# Swaps in a nanobody against a bacterial DUF1353 domain-containing protein

Target, a bacterial DUF1353 domain-containing protein: MIKYKQRRSYKYNLHSELVYDTGLSVKAPIANSFLEISAGGRLVIKPGYAWDGPSSPAIDSKNFMQGSLIHDALYQLMREEVLPQSARKRADEILKEVCLQDGMSSFRAWYVYQGVRLGGANSAKPDLLSAP

Starting nanobody, numbered sequentially along the chain: EVQLVESGGGLVQPGGSLRLSCAASGSLSTNYIMAWYRQAPGKGRELVAGITSVGAIFYADSVKGRFTISRDNAKNTLYLQMNSLRPEDTAVYYCAFIEIINNYYGFPIYWGQGTLVTVSS

Computed backbone of the complex, before any changes:
């Protein structure tokens, strides 16, 4: 495990726009400074978005970067009450799916998923995000 | 600190069965994964099966349908029932305890001392 990048209170900033079809149903399209989500669940993450990704330094953490980005964005939307807390399971599934697509081993992706299922609930709640 | 004690290894004929046990003690977190790994001579350690504190299970493809992982929550004991054993299952089997501390971080892994399983005619 290798530590790679460190920034202010978040570890990373997005350079180029990312678009991901989440499959979530959203009652109304939402846009803020960095995040948009359509009624059909099309997520847009704009350049400059900051997120905490993996904290452990690892070269193989590249397989985790895109998944953690999308996951952190969806959790932020839950904290901002744009998405319901019930969206957390889908967000956690997306983390696993994207990590697998990016080359993470099936066991590592499985235990990453289990980790956020077991330990991630408080990170999606409004009180955690509003305190920077 | 987590302590792990494996037992149940031994010599068995191909097609036979063994049951491994791993007793966990010490400062056990409530969110965890317990797993069996194995290491054959001259090979790296490989995952066999894992189970979470809430019962979600993973099996390596090489053991699906033959091995069953389970645990007894009251005793903090992990089991591996190994059926239809093959010579390629010969290895030292290790119990692992993987703490779930935070969402994305590498988790501390505690290891047992290992128990030898030999599958031979």
């Amino acid at each position: 495990m290798i530590k790679y990048k460190q920034r202010r209170s978040y570890k990373y900033n997005l350079h180029s726009e990312l678009v991901y079809d989440t499959g979530l149903s959203v009652k109304a399209p939402i846009a803020n400074s960095f995040l948009e989500i359509s009624a059909g669940g099309r997520l847009v993450i704009k350049p400059g978005y900051a997120w905490d990704g993996p904290s452990s330094p690892a070269i193989d953490s590249k397989n985790f970067m895109q998944g953690s980005l999308i996951h952190d964005a969806l959790y932020q939307l839950m904290r901002e009450e744009v998405l319901p807390q019930s969206a957390r399971k889908r967000a956690d599934e997306i983390l696993k799916e994207v990590c697998l697509q990016d080359g993470m081993s099936s066991f590592r992706a499985w235990y990453v998923y289990q980790g956020v299922r077991l330990g991630g609930a408080n990170s999606a709640k409004p009180d955690l995000l509003s305190a920077p | 600190e987590v302590q792990l004690v494996e037992s149940g290894g031994g010599l068995v004929q191909p097609g036979g069965s063994l049951r491994l046990s791993c007793a966990a003690s010490g400062s056990l977190s409530t969110n965890y994964i317990m797993a069996w790994y194995r290491q054959a001579p001259g090979k790296g350690r490989e995952l066999v099966a894992g189970i979470t504190s809430v019962g979600a299970i993973f099996y390596a493809d090489s053991v699906k349908g033959r091995f069953t992982i389970s645990r007894d929550n009251a005793k903090n004991t992990l089991y591996l029932q190994m059926n239809s054993l093959r010579p390629e299952d010969t290895a030292v089997y290790y119990c692992a305890f993987i703490e779930i501390i935070n969402n994305y971080y590498g988790f501390p892994i505690y290891w047992g001392q290992g128990t030898l399983v030999t599958v031979s005619s």

All structures and binding effects described here were predicted by computation, not measured at the bench.

## Trial 1: Phe58Lys, Tyr104Arg

Phe58Lys and Tyr104Arg yielded a binder predicted to grip about as firmly as the starting design, which remained the incumbent. In CDR2, Lys58 still lay against target Ser106 and Trp110, hydrogen bonding to the serine, but lost target Phe107. In CDR3, Arg104 traded hydrogen bonds with target His71 and Asp72 for a salt bridge to Asp52, near the like-charged target Arg8. Gains and losses may have cancelled.

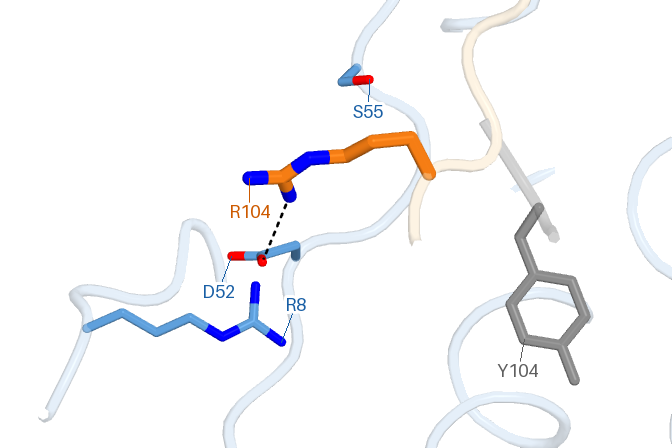
Tyr104Arg near target Arg8, Asp52 and Ser55, with the old side chain gray, the new one orange and target residues blue. These views use one predicted model apiece and draw its polar contacts as dashes; the text follows the consensus of the predictions, so the two can differ.

## Trial 2: Ser53Asp, Ile98Asp, Tyr105Gln

For Ser53Asp, Ile98Asp and Tyr105Gln, the predicted binding verdict was neutral, so the incumbent stayed. Asp98 in CDR3 gained a hydrogen bond to target Tyr111, perhaps offset by binder Phe107 leaving that ring. Binder positions 53 and 105 only grazed the target, before and after.

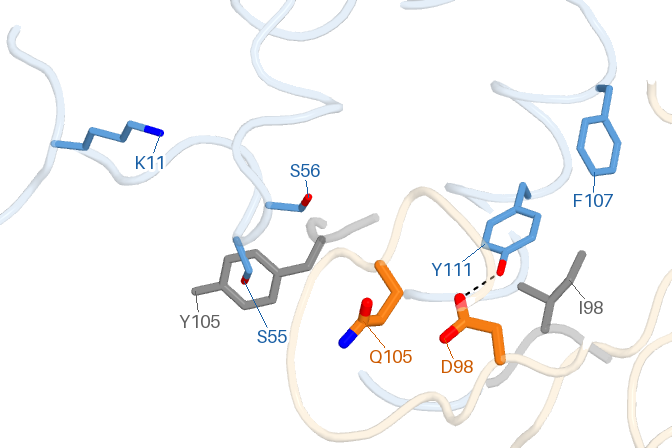
Tyr105Gln and Ile98Asp with target Ser55, Ser56, Phe107 and Tyr111.

## Trial 3: Ile33Val, Thr52Ser, Ile57Thr

Ile33Val, Thr52Ser and Ile57Thr were logged as better in predicted binding and carried forward. Val33 in CDR1 kept target Trp110 and Tyr111. In CDR2, Ser52 kept target Gln114 but released Trp110, while Thr57 stayed marginal. Binder Ala35, Tyr37 and Ile98 newly met target Phe107, suggesting that the smaller side chains together allowed closer seating.

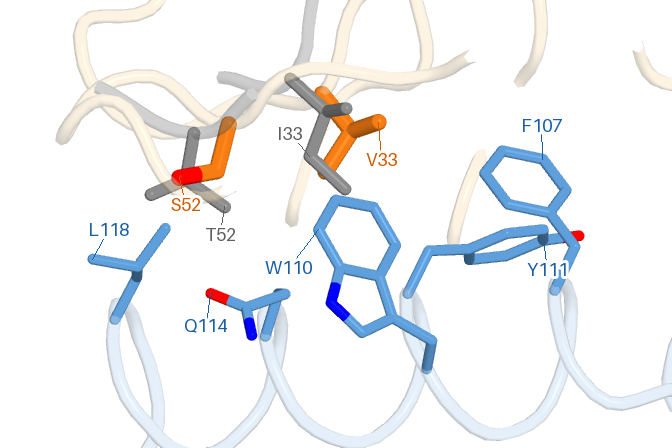
Ile33Val and Thr52Ser with target Phe107, Trp110, Tyr111 and Gln114.

## Trial 4: Ala56Met

Ala56Met gave a modelled grip about as firm as the incumbent's and was set aside. The longer CDR2 side chain rested on target Gln114, which alanine had only brushed, but binder Asn103 lost its hydrogen bond to target Ser123, possibly an even trade.

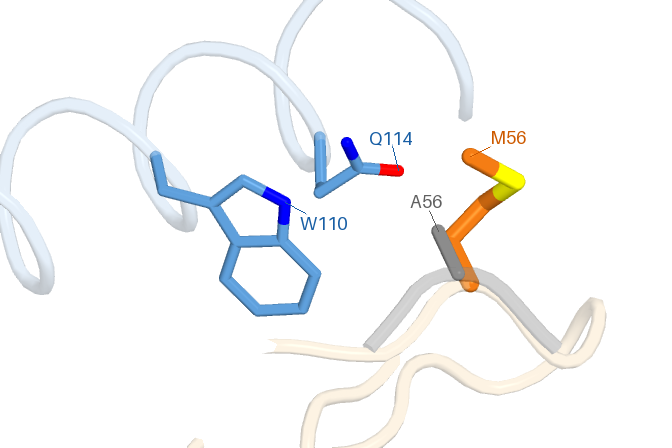
Ala56Met with target Trp110 and Gln114.

## Trial 5: Ile51Phe, Phe58Pro, Ile100Val

The computed verdict on Ile51Phe, Phe58Pro and Ile100Val was strongly unfavorable, and the incumbent stood. Pro58 kept target Phe107 and Trp110 but lost Ser106. Contacts at binder positions 51 and 100 were unchanged, and CDR2 even gained hydrogen bonds, so the contacts explained little. Proline may have strained the backbone, but no swap was tested alone.

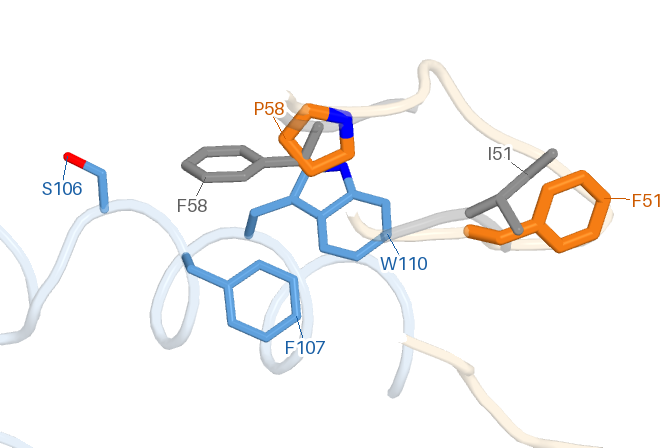
Phe58Pro and Ile51Phe with target Ser106, Phe107 and Trp110.

## Trial 6: Ser52Leu

Ser52Leu was logged as equivalent to the incumbent in predicted binding and was not kept. Leucine retained target Gln114 and also reached Leu118, but this added nonpolar contact from CDR2 brought no evident benefit.

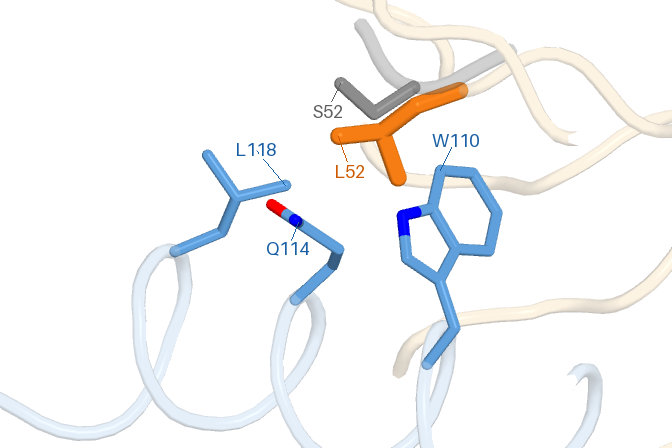
Ser52Leu with target Trp110, Gln114 and Leu118.

## Trial 7: Val33Ile, Gly50Ala, Tyr104Phe

Val33Ile, Gly50Ala and Tyr104Phe yielded a binder expected to hold about as firmly as the incumbent, which stayed. Ile33 kept valine's partners, and Ala50 in CDR2 settled against target Phe107 and Trp110. Phe104 met target Val116, giving up the hydrogen bonds that the incumbent's tyrosine made to target Arg8 and Ser55. Binder Ala35, Tyr37 and Ile98 lost target Phe107, perhaps displaced by the added bulk.

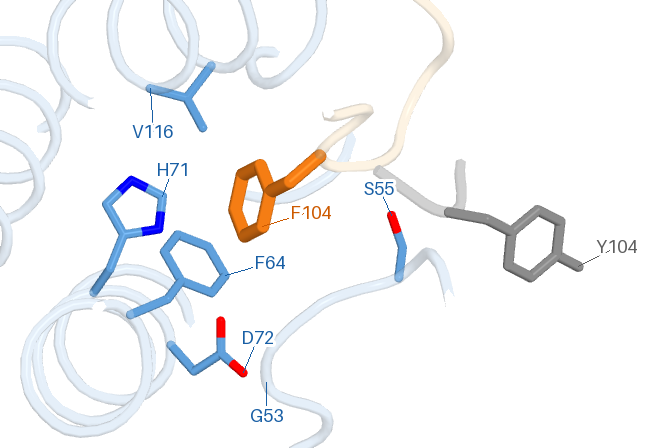
Tyr104Phe with target Ser55, Phe64, His71, Asp72 and Val116.

## Trial 8: Phe58Gly

For Phe58Gly, the predicted verdict was strongly unfavorable, and the swap was dropped. The CDR2 ring had covered target Ser106, Phe107 and Trp110; without it, the binder could not be placed reliably. Lost packing and a looser backbone were both plausible causes.

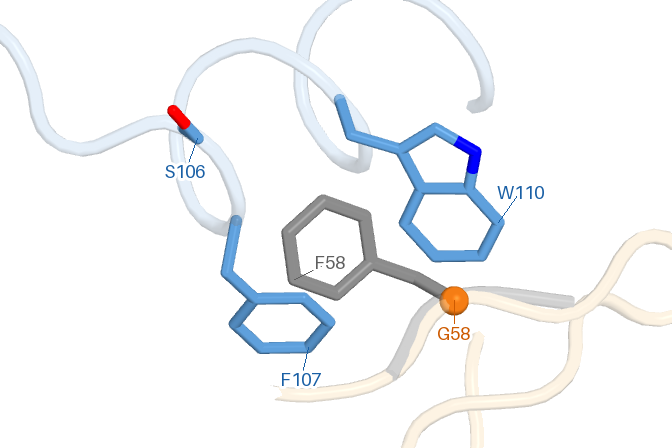
Phe58Gly laid onto the incumbent's pose, with target Ser106, Phe107 and Trp110.

## Trial 9: Ile109Asp

Ile109Asp was logged as worse in computed binding and discarded. The CDR3 isoleucine had only skimmed target Tyr111, and aspartate found no lasting partner. The pose shifted: binder Ile100 and Tyr105 reached target Tyr111 and Arg108, respectively, while binder Ala35, Tyr37 and Ile98 left target Phe107. The isoleucine may have supported the loop's shape.

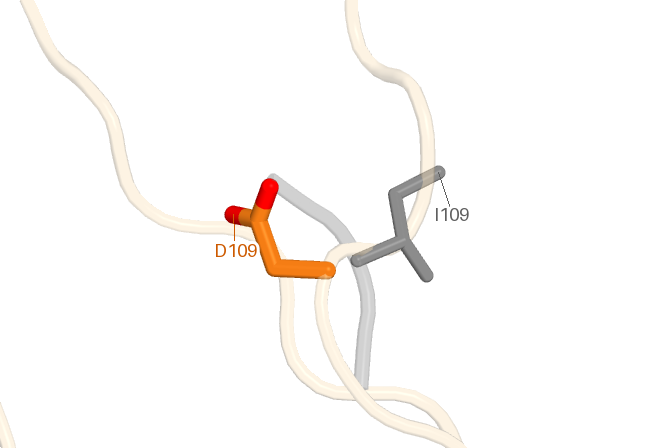
Ile109Asp, with no target residue near enough to draw.

## Trial 10: Ala56Asn, Tyr104Thr

Ala56Asn and Tyr104Thr produced a binder predicted to grip more firmly, and it became the incumbent. Asn56 hydrogen bonded to target Gln114, which binder Val33 now also touched. Thr104 made no stable contact, giving up tyrosine's hydrogen bonds to target Arg8 and Ser55. The gain could have come from either swap or both.

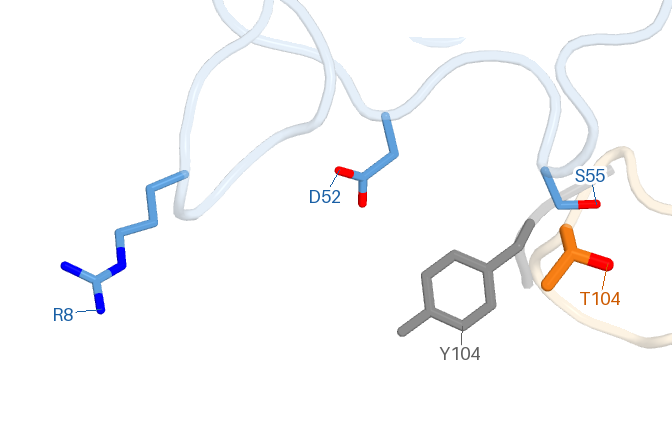
Tyr104Thr with target Arg8, Asp52 and Ser55.

## Trial 11: Phe58His

The modelled verdict on Phe58His was neutral, leaving the incumbent in place. Histidine covered the same target Ser106, Phe107 and Trp110, suggesting that a more polar ring could supply similar packing.

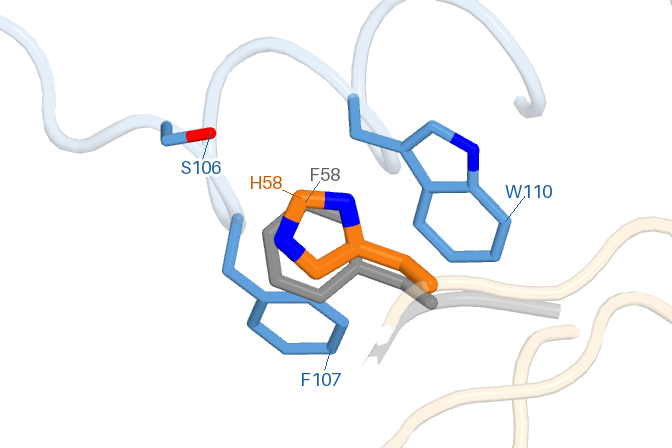
Phe58His with target Ser106, Phe107 and Trp110.

## Trial 12: Asn56Ala, Asn102Pro

Asn56Ala and Asn102Pro came out level with the incumbent in predicted binding and were not kept. Ala56 lost the hydrogen bond to target Gln114, and Pro102 in CDR3 eased off target Gly119. In possible compensation, binder Asn103 bonded to the backbone of target Ser123, and binder Phe107 reached target Phe64.

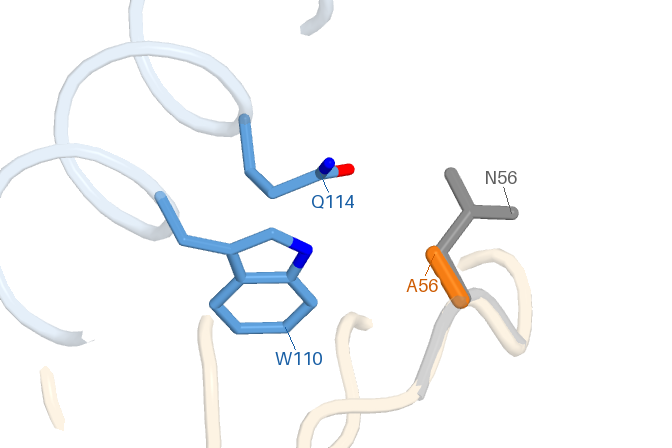
Asn56Ala with target Trp110 and Gln114.

## Trial 13: Val33Gly, Thr57Val

Val33Gly and Thr57Val yielded a far weaker predicted grip and were rejected. No dependable arrangement of the complex emerged. Binder Val33 had touched target Trp110, Tyr111 and Gln114, whereas Thr57 was peripheral, making glycine the likelier cause, though it was not isolated.

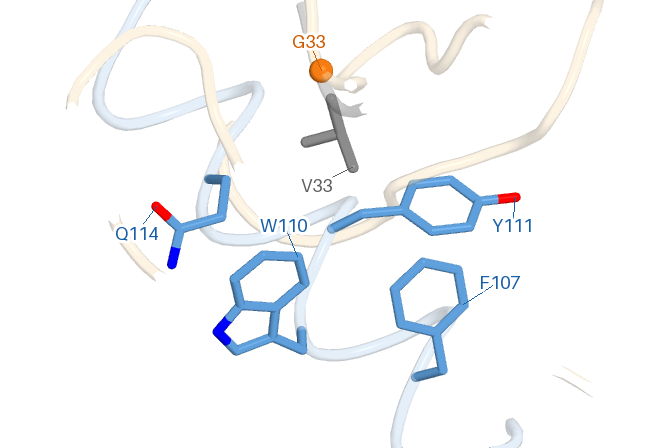
Val33Gly laid onto the incumbent's pose, with target Phe107, Trp110, Tyr111 and Gln114.

## Trial 14: Gly106Ser

For Gly106Ser, the computed verdict was favorable, and the swap joined the incumbent. Like glycine, this CDR3 serine hardly reached target Ser55. However, binder Asn103 gained hydrogen bonds to the backbones of target Gly119 and Ser123, and binder Phe107 met target Phe64. Replacing a flexible glycine may have steadied the loop.

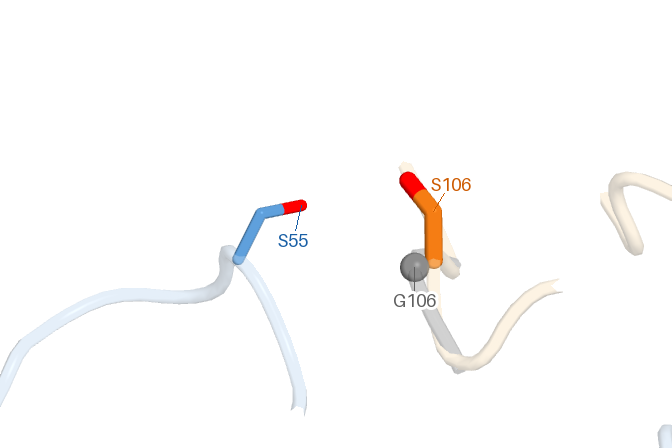
Gly106Ser with target Ser55.

## Trial 15: Asn56Asp

Asn56Asp was logged as equivalent in predicted binding, and the incumbent stayed. Aspartate lost the hydrogen bond to target Gln114, which suggested that this bond contributed little here.

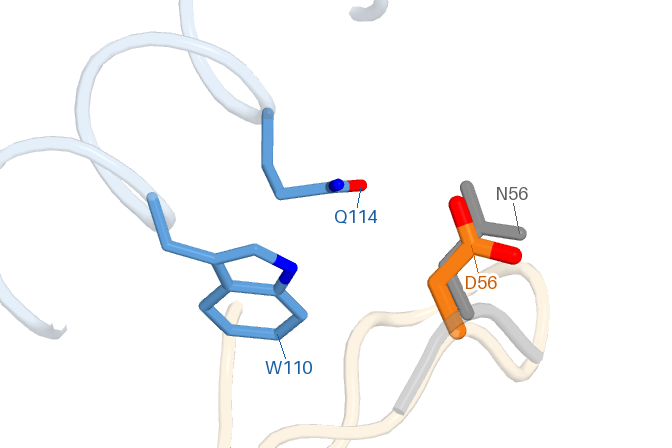
Asn56Asp with target Trp110 and Gln114.

## Trial 16: Phe107Trp

Phe107Trp in CDR3 gave a binder expected to grip less firmly than the incumbent and was dropped. Tryptophan kept target Tyr111, Val112 and Gly115 but exchanged Phe64 for Val116. Despite new contacts elsewhere, binder Ala35 and Ile98 lost target Phe107, and binder Asn102 lost target Gly119. The larger ring may have disturbed the fit.

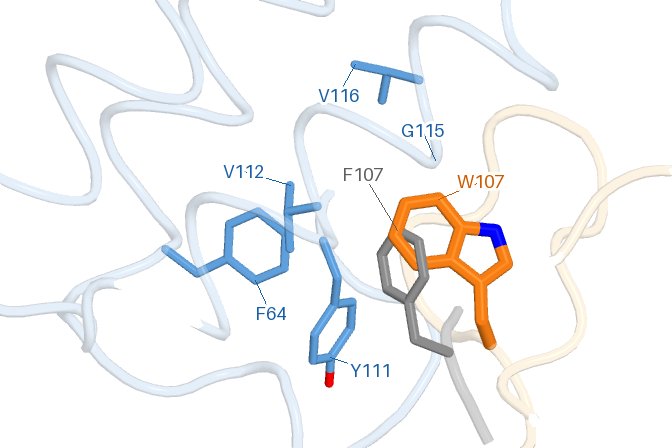
Phe107Trp with target Phe64, Tyr111, Val112, Gly115 and Val116.

## The final design and what the target favored

The best design, from trial 14, carried Ile33Val, Thr52Ser, Ala56Asn, Ile57Thr, Tyr104Thr and Gly106Ser. It was predicted to bind far better than the start, with a confidently modelled interface.

Final nanobody: EVQLVESGGGLVQPGGSLRLSCAASGSLSTNYVMAWYRQAPGKGRELVAGISSVGNTFYADSVKGRFTISRDNAKNTLYLQMNSLRPEDTAVYYCAFIEIINNTYSFPIYWGQGTLVTVSS

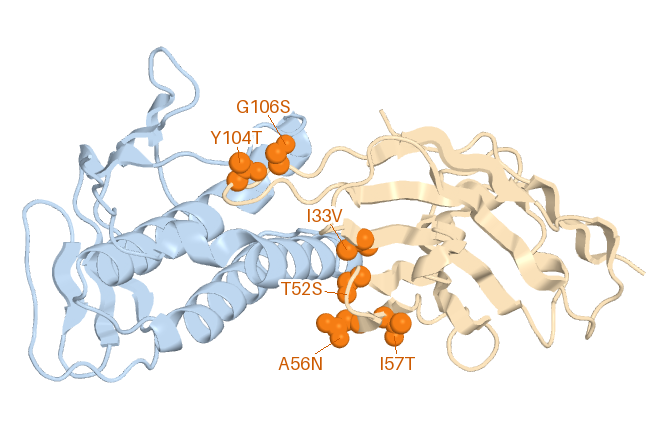
The final complex, with the target pale blue, the binder pale orange and side chains that differ from the start as orange spheres.

The predictions favored close, largely nonpolar packing on the target's helical Phe107, Trp110 and Tyr111, supplied by binder Val33, Ala35, Tyr37, Leu47, Phe58 and Ile98. Binder position 33 suited a compact branched side chain. Position 58 suited a substantial one: phenylalanine, histidine or, alongside another swap, lysine. Extra bulk at 52 or 56 added nothing evident.

Binder Asn31 and Val54 held target Leu118. In CDR3, the favored arrangement had Asn103 hydrogen bonding to target Gly119 and Ser123, Tyr105 bonding to target His71 and Asp72, and serine and phenylalanine at binder positions 106 and 107. The predictions argued against glycine at binder position 58, tryptophan at 107 and aspartate at 109, and less certainly against glycine at 33 and proline at 58, which were tried only with other swaps.